The surface that this 78-residue minibinder covers is centered on two strands and the loop joining them, bordered by helices rich in arginine and lysine. It belongs to the target, a putative pre-16S rRNA nuclease from Pseudomonadota.

Target sequence: MPEPAGTLLGIDFGLRTVGLAVGHHLTGSARPLEPIRYRDTDSLMEQLDDVLSQWRPALLVIGLPLGGDGDESDMSRRVRDFASRLAKRHDAIDIRFHDERLTSHAAAEHHASRRQQGRAKRRDAERLDSVAASLILESWMGEHP

Starting binder: MILDLEEFLKGFSEEEQESIVSLVKFFTHDDDDGEITPDDFLDELDEALTSNPGKKTPYRKRRLKAIKAAVKKYKEEQ

Co-folded model of the target and the binder:
């Protein structure tokens, strides 16, 4: 199977805020981007158009907040609806879900270690609403080496 | 001194070039207009090689090391 060569984008969908992160397959790491705050679906999609145009990711990884038993929740259904709308709008982009119960302790430790070593950029520290997206993306990359 | 990306890429296949372009964009975080110095590139590559979360495959390590070696060679030839 060919290795992904490019940029990945992580998405933490929320009802008023969408967290975003960028990652790269070779590094296995992710960094938070400016989150999107939105009032309605059209506004969200327009802002996502800009982000996707800027980063042109090869892959989107969207966190899926399943219930404890792995059952769908109200929020996971909303995530699937969001992903469906996004796929129709950007039909060339590969979209994957990541079960948020799979976010690894190792991914969280790596992110904390980078902050502790002073390697986080100033803008990363200002993007707290997107930290979950970066953890989702790093966890996904750890499960798909 | 800004790395001349077009010149740097000439030693790589098209597939490798696409990967390196995206890697530089990832390292610059859209704050530097996509420009990187050889020293900054080496620093980012060193961090990528030394960090452990999400464990890198032998392939990823080999690719990162090859890019690092190419940056060092580019720097020496300047």
């Amino acid at each position: 199977m060919p290795e992904p060569a490019g940029t990945l984008l992580g998405i933490d969908f929320g009802l008023r805020t969408v967290g975003l992160a960028v990652g790269h397959h070779l590094t296995g790491s992710a960094r938070p981007l400016e989150p999107i705050r939105y009032r309605d679906t059209d506004s969200l999609m327009e802002q996502l158009d800009d982000v996707l145009s800027q980063w042109r990711p090869a892959l989107l990884v969207i966190g899926l907040p399943l219930g404890g038993d792995g059952d769908e929740s109200d929020m996971s259904r909303r995530v699937r609806d969001f992903a469906s709308r996004l796929a129709k709008r950007h039909d060339a982009i590969d979209i994957r879900f990541h079960d948020e119960r799979l976010t690894s302790h190792a991914a969280a430790e790596h992110h904390a270690s980078r902050r502790q070593q002073g390697r986080a950029k100033r803008r990363d520290a200002e993007r707290l609403d997107s930290v979950a997206a970066s953890l989702i993306l790093e966890s996904w990359m750890g499960e798909h080496p | 001194m800004i790395l001349d990306l077009e010149e740097f890429l000439k030693g790589f296949s098209e597939e490798e070039q696409e990967s390196i372009v995206s890697l530089v964009k990832f390292f610059t975080h859209d704050d530097d207009d996509g420009e990187i110095t050889p020293d900054d590139f080496l620093d980012e590559l060193d961090e990528a090689l030394t960090s452990n979360p999400g464990k890198k495959t032998p392939y990823r390590k080999r690719r990162l090391k090859a890019i690092k070696a190419a940056v060092k060679k580019y720097k020496e030839e300047q």

Every structure and binding outcome here comes from computation, and nothing has been measured. All mutations are in the binder, and each mutant is compared with the reference, the best design so far.

Problem. Binder L23, in helix 2, lies against target H24 and makes a backbone hydrogen bond with it. Is L23F a predicted gain, loss or wash?

Solution. A large loss. F23 touches target H24 and T27, but the hydrogen bond is gone, and binder F26 loses contact with T27. The ring may be too bulky to sit as leucine does.

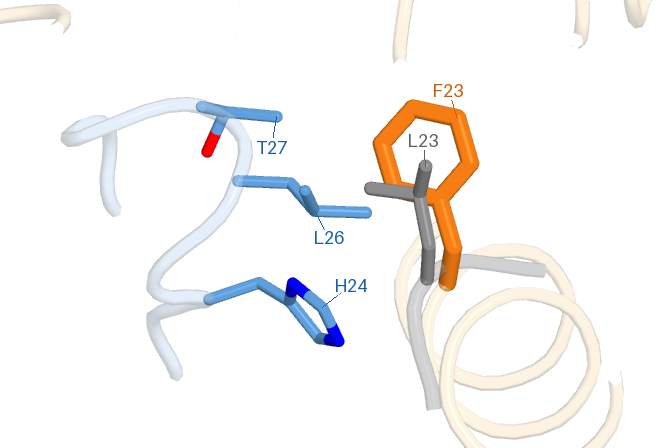
L23F near target H24, L26 and T27, with the old side chain gray, the new one orange and target residues blue. These views use one predicted model apiece and draw its polar contacts as dashes; only those that persist from model to model count as bonds in the text.

Problem. Binder L23 rests on target H24, loop residue D30 contacts target Q54 and W55, and R63 in helix 4 grazes target L26. Should we expect L23R, D30W and R63V to boost binding?

Solution. No, expect a steep decline. The mutant has no reliable placement on the target. A charge at the leucine's packing site is a plausible cause, though the mutations cannot be separated.

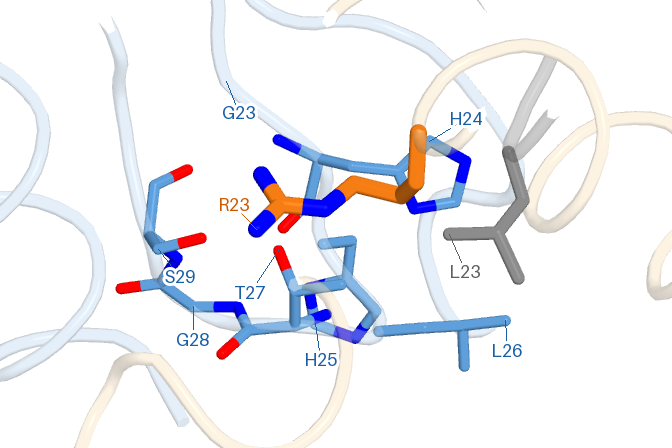
L23R overlaid on the reference pose, near target H24, L26 and T27.

Problem. Binder L23 meets target H24, while in a binder loop P53 rests on target H110 and G54 brushes target G142. What is the predicted effect of L23N, P53N and G54N on binding?

Solution. Strongly negative. No dependable pose emerges. Asparagine offers less nonpolar surface than leucine, and replacing proline and glycine may also reshape the loop.

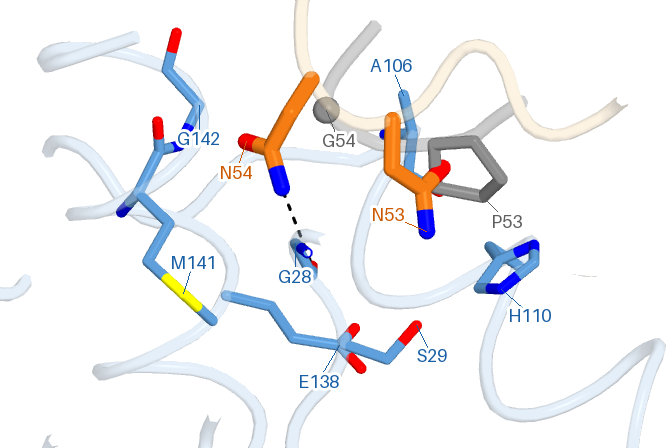
P53N and G54N near target A106, H110 and G142.

Problem. In binder helix 2, E18 has no steady partner and S19 skims target A5, H24 and L26. In helix 3, E47 forms a salt bridge with target R114 and touches R119. Do E18G, S19D and E47Y improve predicted recognition?

Solution. Yes, recognition improves, and this mutant becomes the reference. G18 makes a backbone-to-backbone hydrogen bond with target A5. D19 hydrogen-bonds to target H24 and H25 and touches L26, while Y47 gives up the salt bridge but lies against R119. Binder L5, L9 and Q17 also pick up target M1 or P2. A closer fit along the target's N-terminus may help, but no single mutation can take the credit.

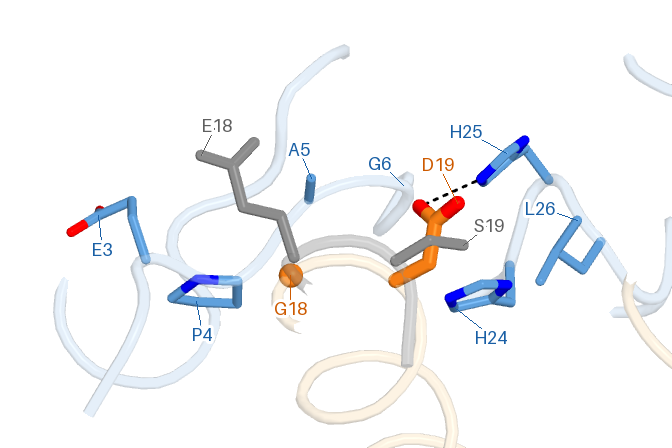
S19D and E18G near target A5, H24, H25 and L26.

Problem. Binder S22, in helix 2, touches target P4 and hydrogen-bonds to H24 and the backbone of A5. Is S22G predicted to be the better binder?

Solution. Yes, it is predicted better and becomes the reference. G22 only skims target P4, A5, T7 and H24, while binder D43 gains a backbone hydrogen bond with target R119. The local contacts do not explain the gain, though removing the side chain may let the helix settle more comfortably.

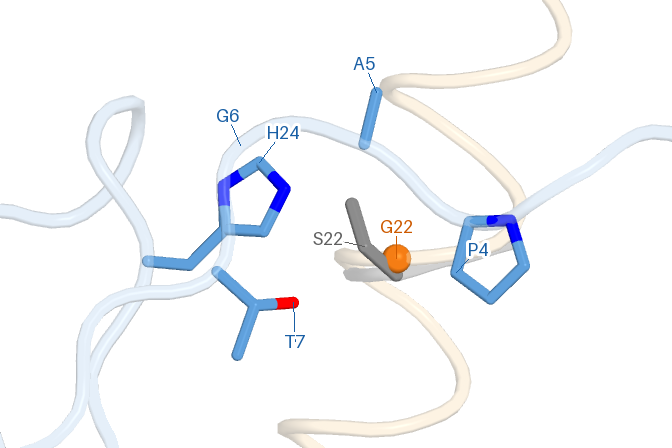
S22G near target P4, A5, T7 and H24.

Problem. Binder G22 and L23 face target H24, and E44 in helix 3 forms salt bridges with target R31, R119 and K121. After G22R, L23K and E44K, does predicted binding go down?

Solution. Yes, sharply, and no credible pose remains. Lysine at 44 would face positive charges, and the other mutations put long, charged side chains beside target H24. Any of these could be responsible.

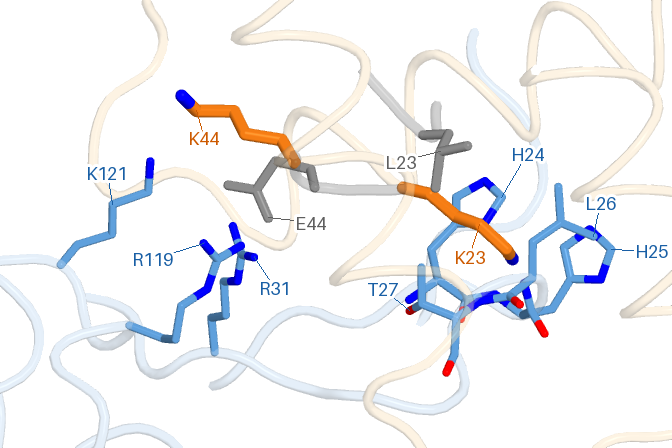
E44K and L23K overlaid on the reference pose, near target H24, R31, R119 and K121.

Problem. Binder F27, in helix 2, touches target T27 and makes a backbone hydrogen bond with R31. Binder D30 pairs with target R127, touches K121 and R123, and sits near the like-charged D124. Binder R63 rests on target L26. Are F27Y, D30L and R63I a predicted gain, loss or wash?

Solution. A loss. Y27 hydrogen-bonds to target T27 but drops the bond to R31. L30 trades its salt bridge for packing against target V22, R31 and W55, and I63 hardly reaches L26. The new contacts apparently do not repay those surrendered.

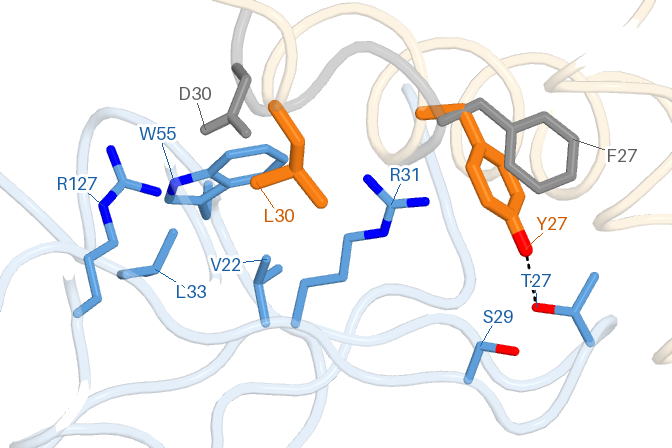
D30L and F27Y near target V22, T27, R31, W55 and R127.

Problem. Binder L23 meets target H24, F26 nestles among target V22, G23, H24, T27, S29, A30 and R31, and L64 in helix 4 rests on target L26. Should we expect L23A, F26W and L64Q to boost binding?

Solution. No, expect a severe decline. The mutant cannot be placed with confidence. Tryptophan may overfill the phenylalanine's site, while alanine and glutamine remove nonpolar packing nearby.

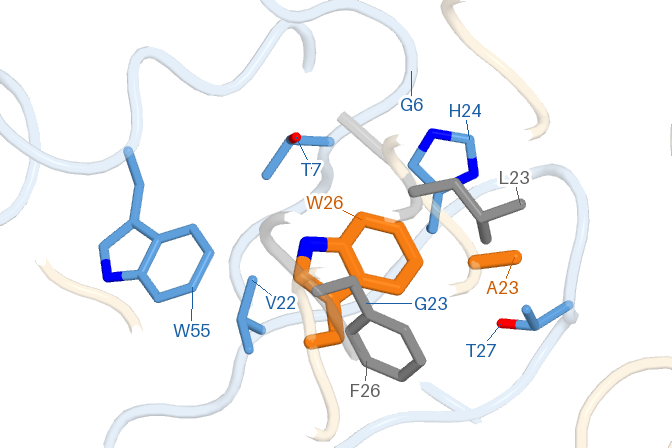
F26W and L23A overlaid on the reference pose, near target V22, G23, H24 and T27.

Problem. Binder K55, in the loop before helix 4, grazes target G142. What is the predicted effect of K55R?

Solution. Neutral, so the reference stays. R55 merely brushes target G28. Keeping the charge at such a peripheral position probably changes little.

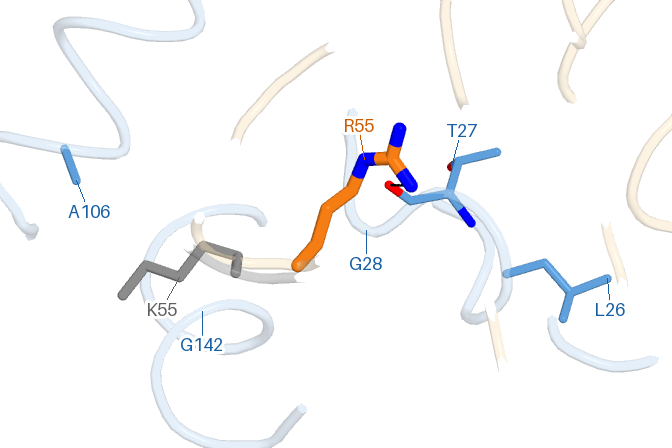
K55R near target G28 and G142.

Problem. Binder D19 makes a backbone hydrogen bond with target H24, and both touches and hydrogen-bonds to H25. Does D19E improve predicted recognition?

Solution. No, recognition is about the same, and D19 is kept. E19 preserves these bonds and reaches target L26, while binder V21 picks up target M1. The site seems to accept either length of acidic side chain.

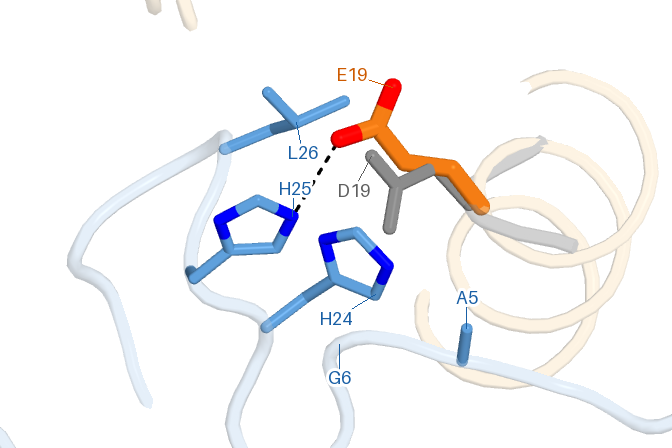
D19E near target H24, H25 and L26.

Problem. In binder helix 1, L5 and E6 touch target M1, while binder L64 rests on target L26. Is the mutant with L5P, E6Y and L64Q predicted to be the better binder?

Solution. No, it is predicted far worse. P5 loses steady contact, Y6 still touches target M1, and Q64 swaps packing for a hydrogen bond to the backbone of target L26. Binder D32 also loses its salt bridge with target R123. Proline may disturb helix 1, and glutamine may be a poor cover for the target's leucine.

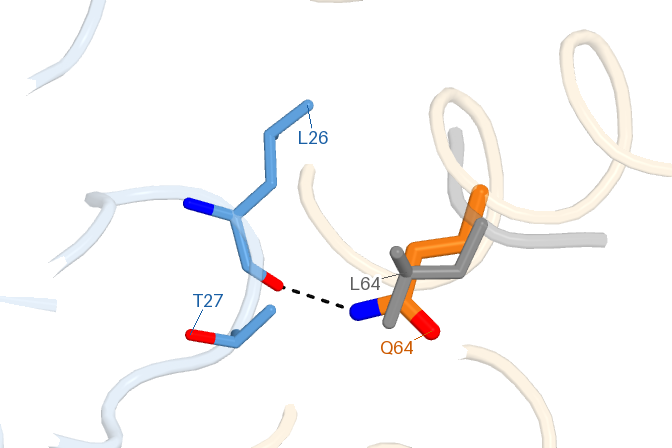
L64Q near target L26 and T27.

Problem. Binder loop residue H29 touches target R31, W55 and K121 and hydrogen-bonds to D124. Binder N52, in another loop, skims target T27 and H110. Binder R60, in helix 4, touches target L26 and P145 and hydrogen-bonds to the backbone of H25. After H29V, N52L and R60Q, does predicted binding go down?

Solution. No, it goes up, and this mutant becomes the reference. V29 fits against target V22, R31 and W55, and L52 settles on H110. Q60 keeps the hydrogen bond and the L26 contact. Better nonpolar packing is a likely reason, although the individual contributions are unknown.

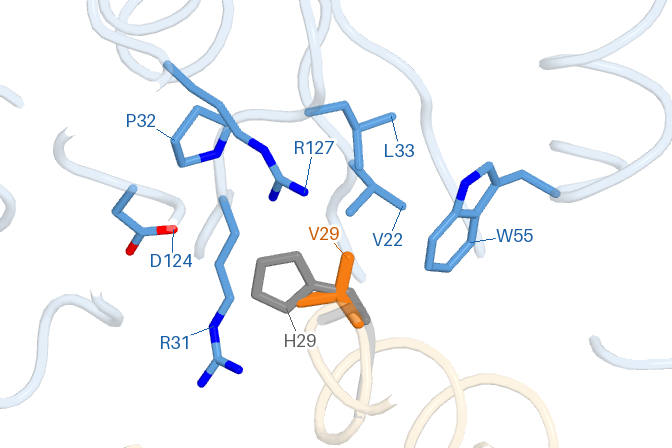
H29V near target V22, R31, W55 and D124.

Problem. Binder L23 lies against target H24, A48 in helix 3 against target T27, and R63 against target L26. Are L23W, A48P and R63W a predicted gain, loss or wash?

Solution. A large loss. Each new residue keeps its partner, and W23 also reaches target T27. However, binder F27 no longer packs against target T27, V29 leaves R31, and D32 loses R123. A bulky ring at 23 or a proline within a helix could be unsettling the neighbors.

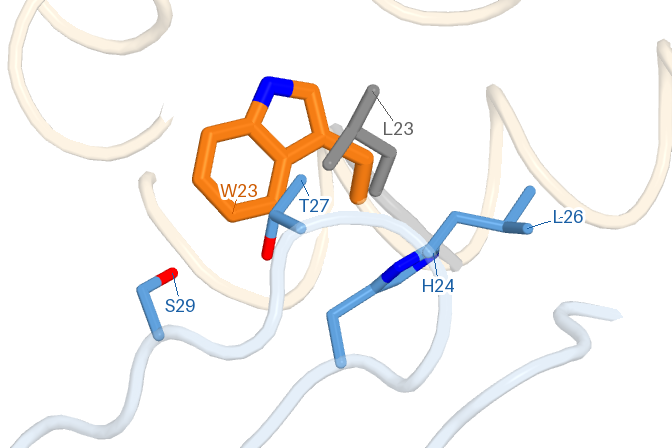
L23W near target H24, L26 and T27.

Problem. Binder L5 and E6 touch target M1, and F27 contacts target T27 and R31. Should we expect L5K, E6Q and F27H to boost binding?

Solution. No, expect a decline. K5 still touches target M1, but Q6 hardly does. H27 only skims target T27, R31 and K121, and the salt bridge from binder D32 disappears. The smaller, more polar ring may fill phenylalanine's place poorly, though it is not tested alone.

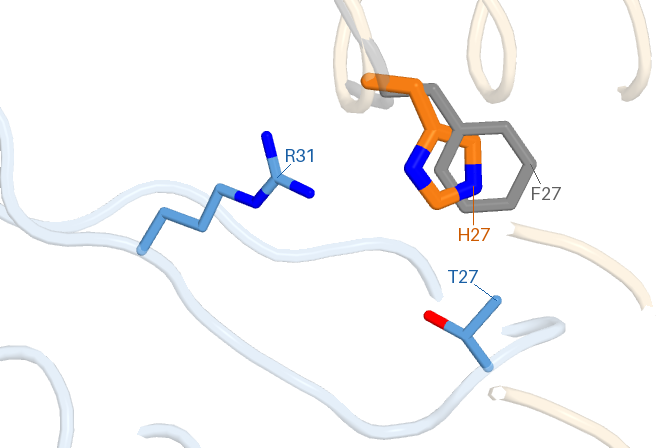
F27H near target T27 and R31.

Problem. Binder F27 contacts target T27 and R31, loop residue D32 pairs with target R123, and L64 covers target L26. What is the predicted effect of F27L, D32S and L64A on binding?

Solution. Negative. L27 just grazes target R31, and S32 and A64 have no steady partners. Binder D43 and E44 lose their salt bridges with target R119, though E44 gains one with K121. The smaller side chains probably leave too much surface uncovered.

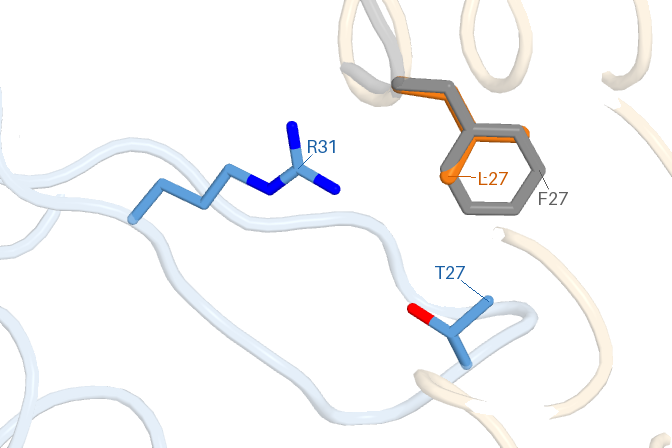
F27L near target T27 and R31.

Problem. Binder L5 touches target M1, P53 rests on target A106 and H110, and K55 has no steady partner. Do L5A, P53A and K55R improve predicted recognition?

Solution. No, recognition worsens greatly. A5 of the binder still touches target M1, and R55 finds no partner. A53 only brushes target T27, S29, H110 and R114, while binder L23, F27 and V29 each lose packing. Since K55R alone is neutral in an earlier reference, suspicion falls on the alanines, perhaps through a loop loosened by losing proline.

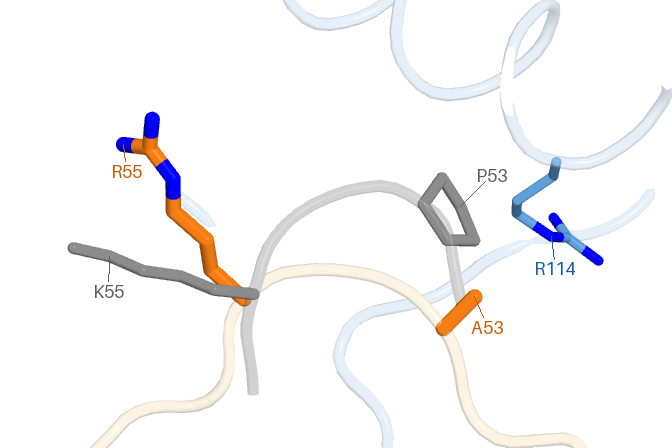
P53A and K55R near target R114, with the reference binder overlaid on the mutant's pose.

Problem. In binder helix 1, E6 touches target M1 and L9 touches P2, while binder loop residue K56 rests on target T27. Is the mutant with E6M, L9K and K56R predicted to be the better binder?

Solution. No, it is predicted much worse. K9 still reaches target P2, but M6 and R56 have no steady contact. Binder L5 leaves target M1, and D19 shifts from target H25 toward A5 and H24. A charge in place of L9 may disturb how helix 1 sits, though the cause is not isolated.

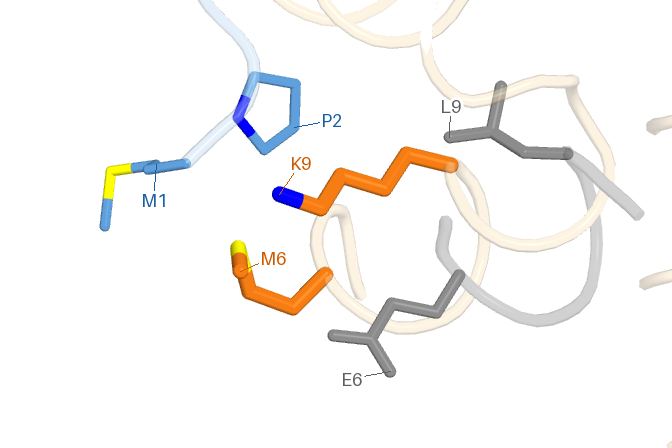
L9K and E6M near target M1 and P2.

Problem. Binder D19 contacts target H24, H25 and L26, D32 pairs with target R123, and P53 rests on target A106 and H110. After D19Y, D32E and P53M, does predicted binding go down?

Solution. Yes, steeply, with no trustworthy pose left. D32E keeps its charge, so a large ring at 19 or the loss of proline seems the likelier cause.

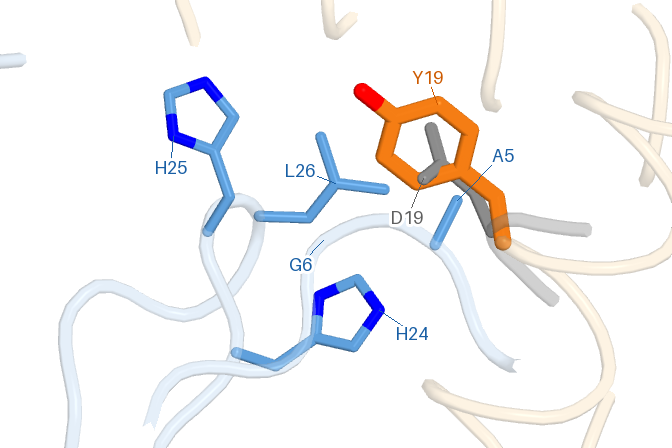
D19Y near target A5, H24, H25 and L26.

The best design overall carries E18G, S19D, S22G, H29V, E47Y, N52L and R60Q. It is predicted to bind far better than the starting design, with a confidently modelled interface.

Final binder: MILDLEEFLKGFSEEEQGDIVGLVKFFTVDDDDGEITPDDFLDELDYALTSLPGKKTPYQKRRLKAIKAAVKKYKEEQ

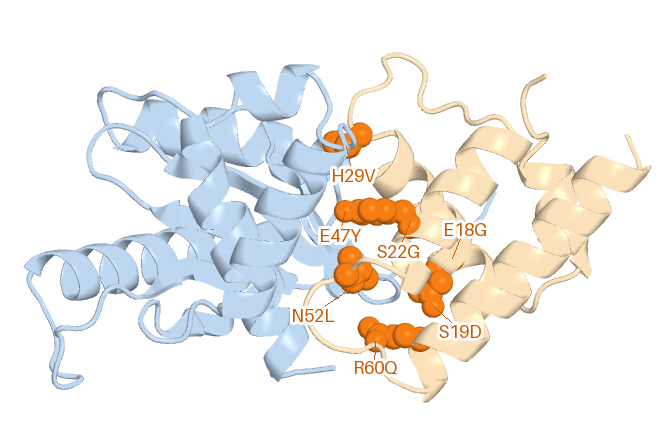
The final complex, with the target pale blue, the binder pale orange and side chains that differ from the start as orange spheres.

The predictions favor a binder whose helix 2 fits closely against the target stretch from V22 to R31. On the binder, that means leucine at 23 and phenylalanine at 26 and 27. Every mutant that replaces one of these fares worse, although only L23F is tested alone. Glycine is favored over serine at 22, glycine at 18 belongs to an improved combination, and either aspartate or glutamate serves at 19.

Around this center, the favored designs use nonpolar binder residues: V29 against target V22 and W55, L52 and P53 against target H110, L64 against target L26, and L5 and L9 along the target's N-terminus. Acidic binder residues at 30, 32, 43 and 44 face the target's arginines, with Y47 lying alongside and Q60 bonding to the backbone of target H25. Most of these preferences rest on combined mutations and are less certain.

The predictions argue against bulky rings or polar side chains at binder position 23, a positive charge at 44, new prolines in helices and the removal of P53. They also caution against judging a mutation by its own contacts: S22G gives up hydrogen bonds and still improves predicted binding.